Designing a minibinder against a Rhodothermus HEPN domain protein

The target is the SAV-6107-like HEPN domain-containing protein from Rhodothermus.

Target sequence: MEAVVQDRTTEARKLLAAALEELQQARRALEAQPTDYRSLLDHTLKALKAAFRGFLTWHDVPVPEDATLRLMARPCTDLASSLRLYFDLLLPLEAEAPSLLQKDALSVNERERIRNAYFTARNAIATVLSELPATLHPTA

Starting binder sequence: LDELLKFLDPDQRAFFIKNFPEFDSSTLKLFQEKIKNAKDEKEREEIKKRFRSYVNGMEFLINQ

This is the structural model for those sequences.
């Protein structure tokens, strides 16, 4: 019976769709006037986590629902070396995120780092999709 | 850069050129190195396929 393969394919597709929804929310936060940097950071990290969980789920690598980018870095890069670049760029931001989310005011540099993380995440998710069968890609 | 462009069909090439600042330079450099270091034509075709898929993904996400 192929029910197990269908279950993880369905779950991976759901996680990738969730990643795209989170990325849309991040984009809305970026375009807000003024830019909503807390939402931008939060949705960007959620998008990345959903995308990488979807990637690992399709590869039948178990991950906790609350897995961090740090936890997923090694299994993701072992499966697709192209992803190492994005973990190298994004892990420092994930580590700093609890502090950044609690601040009343962000510096110019902090705001630029959050903006850059959104554009990096878009590229990372496109790369994740390029490493997966087209049947997993969300459709319109 | 010219080498990457020849892996794209005309519509993808137009999109890539128009939206070039949206593409991560480190990612593009990685594809260029993979093409340069490809062992044979089979490996080159796999890199071509993945690059086209990456550009398709970027188009979807930018137009989302």
């Amino acid at each position: 019976m192929e029910a197990v393969v269908q279950d993880r394919t369905t779950e991976a597709r759901k996680l990738l769709a969730a990643a795209l929804e989170e990325l849309q929310q991040a984009r809305r936060a970026l375009e807000a006037q003024p830019t909503d940097y807390r939402s931008l950071l939060d949705h960007t990290l959620k998008a990345l986590k959903a995308a990488f969980r979807g990637f690992l789920t399709w590869h039948d690598v178990p991950v906790p629902e609350d897995a961090t980018l740090r936890l997923m870095a090694r299994p993701c890069t072992d499966l697709a070396s192209s992803l190492r670049l994005y973990f190298d760029l994004l892990l420092p931001l994930e580590a700093e995120a609890p502090s950044l989310l609690q601040k009343d005011a962000l510096s110019v540099n902090e705001r630029e780092r959050i903006r850059n993380a959104y554009f990096t995440a878009r590229n990372a998710i496109a790369t994740v999709l390029s490493e997966l069968p087209a049947t997993l890609h969300p459709t319109a | 850069l010219d080498e990457l462009l020849k892996f794209l069909d005309p519509d993808q090439r137009a999109f890539f050129i128009k939206n070039f600042p949206e593409f991560d330079s480190s990612t593009l450099k990685l594809f260029q190195e993979k093409i340069k270091n490809a062992k044979d034509e089979k490996e080159r075709e796999e890199i071509k396929k993945r690059f086209r898929s990456y550009v398709n993904g970027m188009e979807f996400l930018i137009n989302q």

All structures and binding outcomes here are computed predictions, with no measurements behind them.

1. What does changing binder aspartate 24 to glutamine do to affinity? Prediction: It raises it. This loop residue keeps its contact and backbone hydrogen bond with target Asn123, and now also hydrogen-bonds to target Thr120. The longer, neutral side chain may fit this polar patch better. This candidate becomes the current lead.

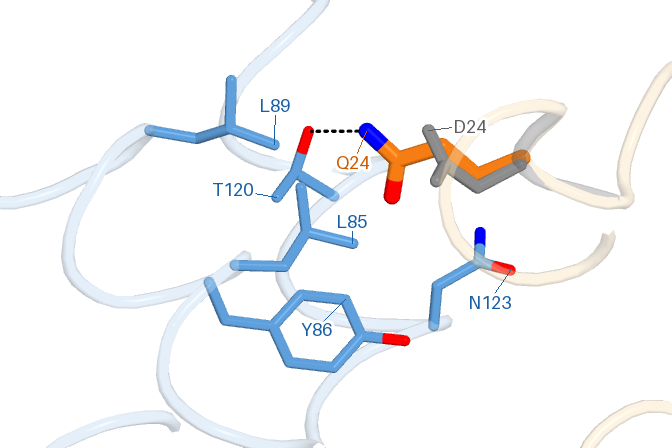
Aspartate 24 to glutamine, with the old side chain gray, the new one orange, and target residues including Tyr86, Thr120 and Asn123 blue. Each close-up shows one of several predicted models, with close polar atoms joined by dashes; some don't hold up in repeat predictions, and the text doesn't count them.

2. Does glutamate 22 to histidine make the binder bind better? Prediction: Yes, binding rises sharply. In helix 2, a salt bridge to target Arg122 becomes a hydrogen bond, while the backbone bond to target Asn123 remains. Binder Gln24 stops resting against target Thr120. A neutral partner may suit Arg122 here, though the contacts do not explain so large a gain. The change is kept.

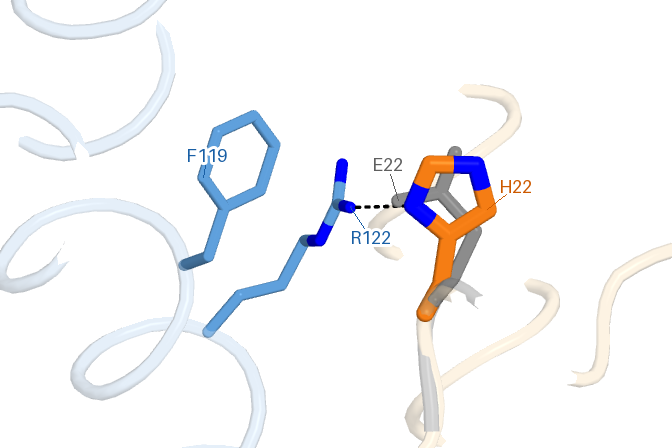
Glutamate 22 to histidine, beside target Phe119 and Arg122.

3. Is leucine 61 to lysine worth making in the binder? Prediction: Probably not; binding is expected to fall steeply. Leu61, in helix 4, nestles among target Leu23, Arg122, Ile125 and Ala126. With lysine, no reliable bound arrangement emerges, plausibly because a positive charge suits neither the hydrophobic patch nor its arginine. The current lead stands.

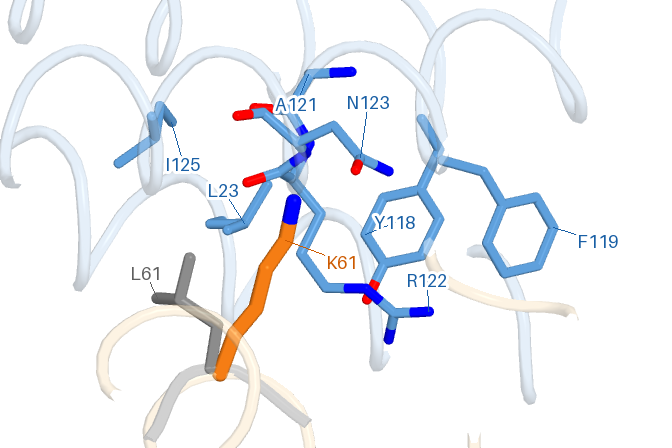
Leucine 61 to lysine, overlaid on the earlier pose near target Leu23, Arg122 and Ile125.

4. Would changing binder glycine 57 to serine help or hurt the interaction? Prediction: Neither, really. Gly57 in helix 4 only grazes target Ala126, whereas serine lies against both Ala126 and Leu129. Other contacts appear, including a hydrogen bond from binder Gln24 to target Thr120, but they bring no clear benefit. Glycine stays.

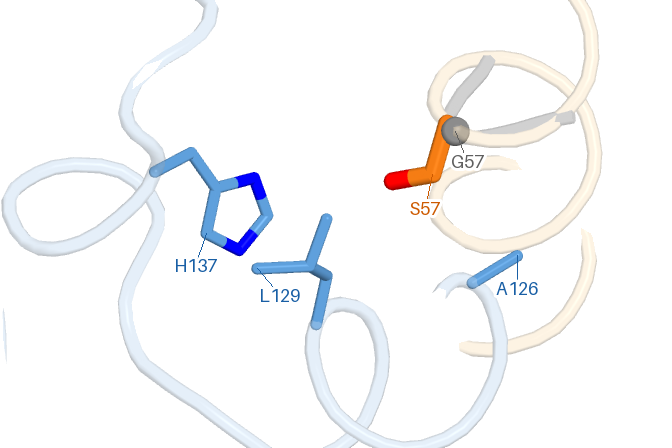
Glycine 57 to serine, beside target Ala126, Leu129 and His137.

5. How does changing binder isoleucine 47 to valine affect affinity? Prediction: It leaves it about the same. Neither side chain makes lasting contact with the target from this helix 4 position, which probably explains why trimming it matters little. The current lead is unchanged.

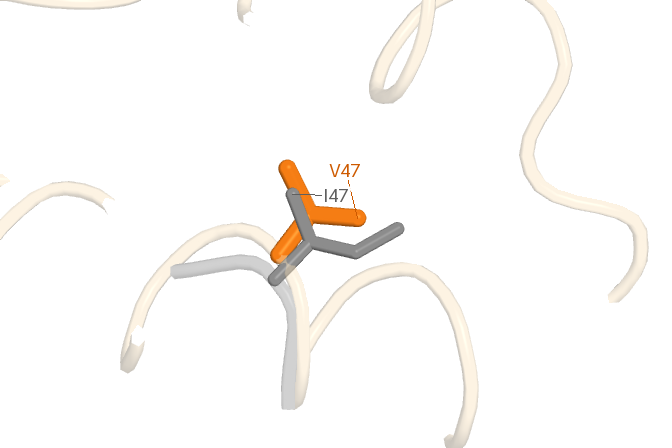
Isoleucine 47 to valine, with no target residue near enough to draw.

6. Does the binder hold on better with phenylalanine 23 to glutamine, arginine 50 to threonine, serine 53 to asparagine and phenylalanine 60 to leucine? Prediction: No, it binds far worse. In the current lead, loop residue Phe23 brushes target Asn123. Along helix 4, Arg50 forms a salt bridge with target Glu131, Ser53 meets target Ser130, and Phe60 covers target Leu20 and Ala140. The candidate cannot be placed reliably and is dropped. Losing the positive charge may contribute, but no single change can be blamed.

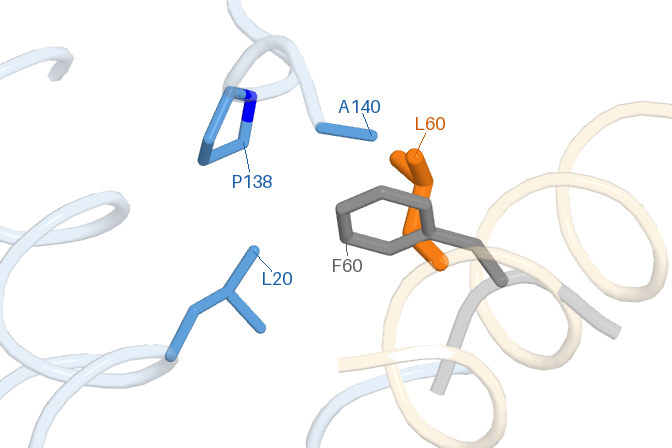
Phenylalanine 60 to leucine, beside target Leu20, Pro138 and Ala140.

7. Is asparagine 63 to valine worthwhile for the binder? Prediction: Probably not; a large loss of binding is expected. Asn63, at the end of helix 4, only skims target Arg27, and valine finds no steady partner. Binder Gln64 loses its hydrogen bond to the backbone of target Leu20, although contacts with target Thr120 and Thr139 appear elsewhere. Branched valine may disturb the helix end. Asparagine stays.

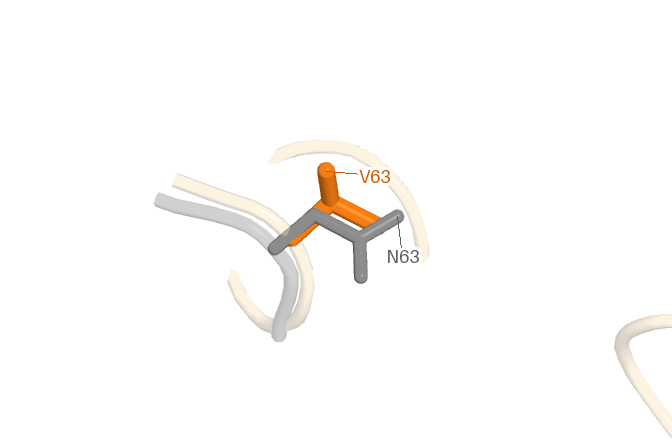
Asparagine 63 to valine, with no target residue near enough to draw.

8. Would aspartate 2 to glutamate, lysine 34 to arginine and arginine 50 to lysine help or hurt the binder? Prediction: Together they help. Lys34 in helix 3 hardly reaches target Ser81 and Ser82, but Arg34 forms a salt bridge with target Glu131, and Lys50 preserves the existing bridge to that glutamate. Binder Gln24 regains its hold on target Thr120, while position 2 in helix 1 stays off the interface. The added charge pairing is a plausible cause, though it is not isolated. This candidate becomes the current lead.

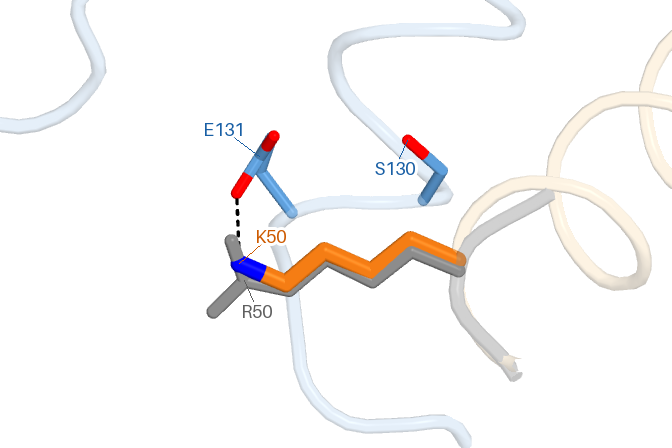
Arginine 50 to lysine, beside target Ser130 and Glu131.

9. What happens to affinity when the binder takes serine 26 to isoleucine, arginine 34 to asparagine, serine 53 to leucine and leucine 61 to tryptophan? Prediction: It drops sharply. Ser26 in helix 3 had touched target Leu85, Arg34 had paired with target Glu131, and Ser53 had met target Ser130. Now no dependable complex emerges. Tryptophan may be too bulky for the patch Leu61 occupies, but the other changes could matter too. None is kept.

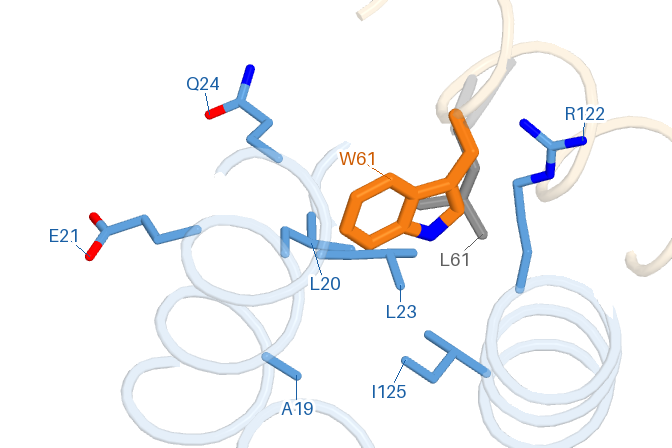
Leucine 61 to tryptophan, overlaid on the earlier pose near target Leu20, Leu23, Arg122 and Ile125.

10. Does leucine 61 to proline improve the binder's grip? Prediction: No, it binds much worse. Leucine's fit against target Leu23, Arg122, Ile125 and Ala126 gives way to no convincing binding position. Proline offers less hydrophobic reach and probably distorts helix 4. Leucine stays.

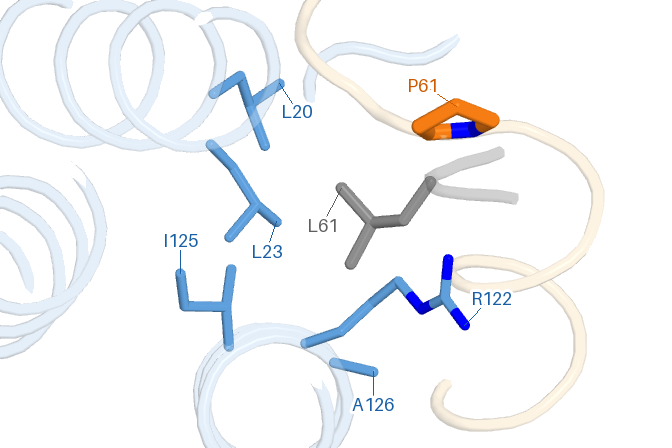
Leucine 61 to proline, overlaid on the earlier pose near target Leu23, Ile125 and Ala126.

11. Is it worth changing binder glutamine 24 to serine, arginine 34 to histidine, lysine 50 to asparagine and phenylalanine 60 to glycine? Prediction: Probably not; binding is expected to fall greatly. The binder sits differently, and Ser24 lacks glutamine's contacts with target Thr120 and Asn123. His34 and Asn50 leave target Glu131, the former for target Arg84, Leu85 and Asp88, the latter for target Leu85, Tyr86 and Asn123. Position 60 gives up target Leu20 and Pro138 and merely grazes Arg115. Removing several anchors together may explain the shift. The current lead stands.

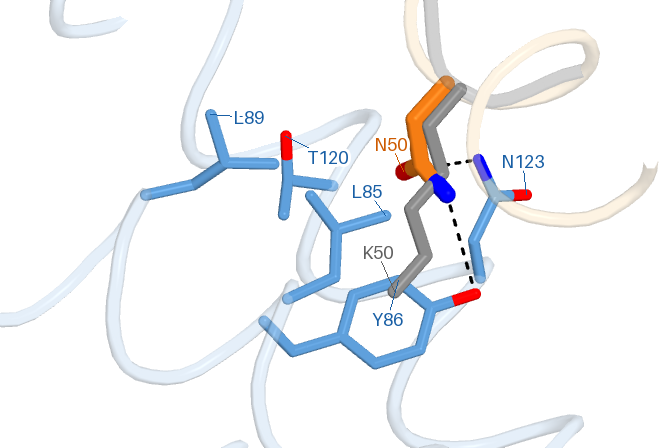
Lysine 50 to asparagine, with the old binder overlaid on the new pose near target Leu85, Tyr86 and Asn123.

12. Would glutamine 24 to aspartate, arginine 34 to glutamine and phenylalanine 60 to proline help or hurt the binder? Prediction: They hurt badly. The old residues engaged target Thr120 and Asn123, Glu131, and Leu20 and Pro138, respectively, and the candidate has no trustworthy placement. Losing arginine's charge and putting proline in a helix are both plausible causes. The changes are discarded.

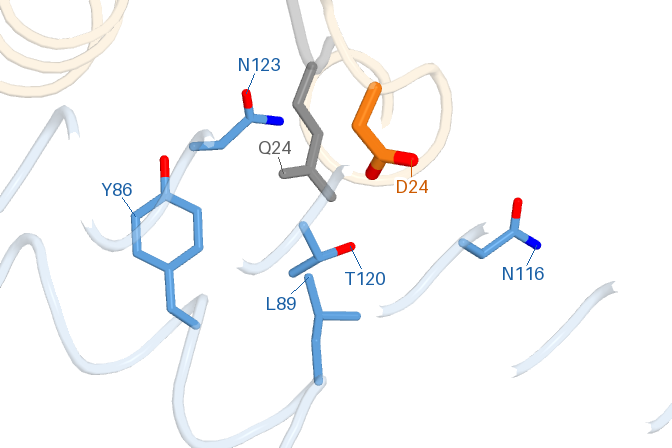
Glutamine 24 to aspartate, beside target Tyr86, Thr120 and Asn123.

13. What do proline 21 to aspartate, histidine 22 to glutamine, serine 26 to glycine and glycine 57 to serine do to the binder's affinity? Prediction: They raise it. Position 21 in helix 2 still has no lasting target contact, and Gln22 retains the hydrogen bonds to target Arg122 and Asn123. Gly26 loosens contact with target Leu85, while Ser57 settles against target Ala126 and Leu129. Elsewhere, binder Gln24 trades target Thr120 for Tyr86, Leu61 gains target Leu20, and Phe60 loses target Pro138. Ser57 alone made little difference earlier, so the source of the gain is unclear. This candidate becomes the current lead.

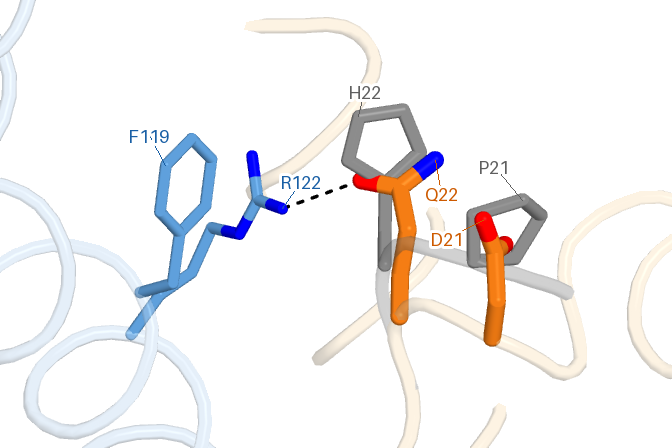
Histidine 22 to glutamine and proline 21 to aspartate, with target Phe119 and Arg122.

14. Does glutamine 22 to asparagine make the binder bind better? Prediction: No, binding stays about the same. The shorter amide keeps the hydrogen bond to target Arg122 and the backbone bond to target Asn123, suggesting some freedom in side-chain length. Glutamine stays.

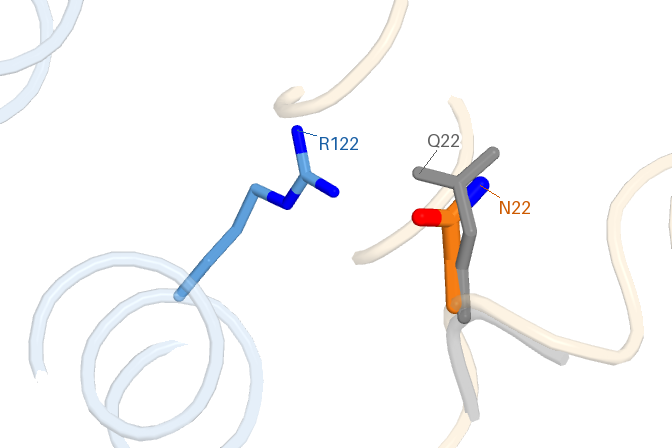
Glutamine 22 to asparagine, beside target Arg122.

15. Is phenylalanine 60 to arginine worth making in the binder? Prediction: Not for binding; little change is expected. The ring lies against target Leu20, Thr139 and Ala140, whereas arginine leans on target Pro138 and hydrogen-bonds to its backbone. The new contacts may offset those lost. Phenylalanine stays.

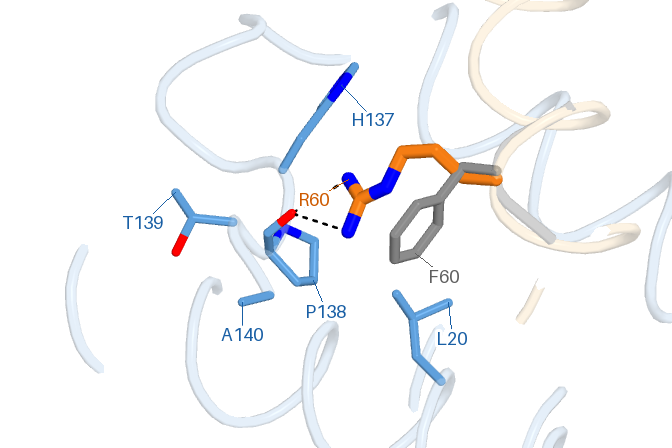
Phenylalanine 60 to arginine, beside target Leu20, Pro138, Thr139 and Ala140.

16. Would tyrosine 54 to glutamine, serine 57 to arginine and phenylalanine 60 to methionine help or hurt the binder? Prediction: They hurt greatly. In helix 4, position 54 still touches target Ala126, but its hydrogen bond moves from target Asn123 to Thr127. Arg57 keeps serine's partners, while Met60 retains only target Ala140. Binder Arg34 loses its salt bridge to target Glu131, Lys50 its close fit against that residue, and Met58 its contact with target Arg122. These wider losses may explain the decline, though no one change is isolated. The current lead stands.

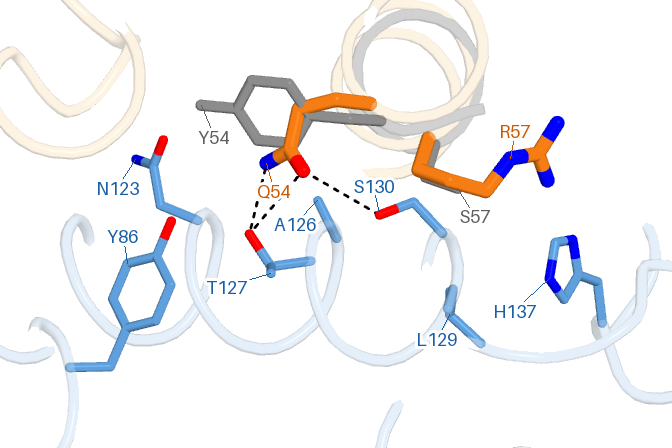
Tyrosine 54 to glutamine and serine 57 to arginine, near target Asn123, Ala126, Thr127 and Leu129.

The best design overall is candidate 13, which has a confidently modelled interface and is predicted to bind far better than the start. It carries Glu2, Asp21, Gln22, Gln24, Gly26, Arg34, Lys50 and Ser57.

Final binder sequence: LEELLKFLDPDQRAFFIKNFDQFQSGTLKLFQERIKNAKDEKEREEIKKKFRSYVNSMEFLINQ

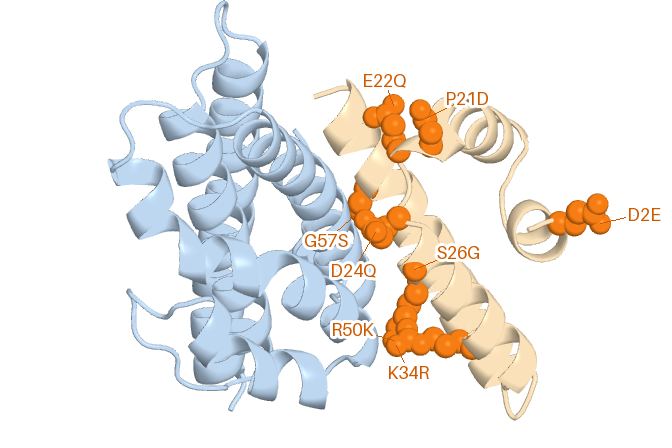
The final complex, with the target pale blue, the binder pale orange and side chains that differ from the start as orange spheres.

What does this target want from a binder? The predictions favor leucine at binder position 61, against target Leu20, Leu23, Ile125 and Ala126, with binder Tyr54 and Met58 alongside on target Asn123 and Ala126. They favor neutral hydrogen-bonding side chains over acidic ones near target Arg122 and Asn123: glutamine, asparagine or histidine at binder position 22, and glutamine at 24. They also favor positive charges at binder positions 34 and 50, facing target Glu131. Binder position 60 accepts phenylalanine or arginine, and 57 accepts glycine or serine.

The predictions argue against lysine or proline at binder position 61 and valine in place of Asn63. Combinations that remove the positive charges or Tyr54, or put tryptophan at 61, also fare poorly, although the cost of each of those changes alone is unknown.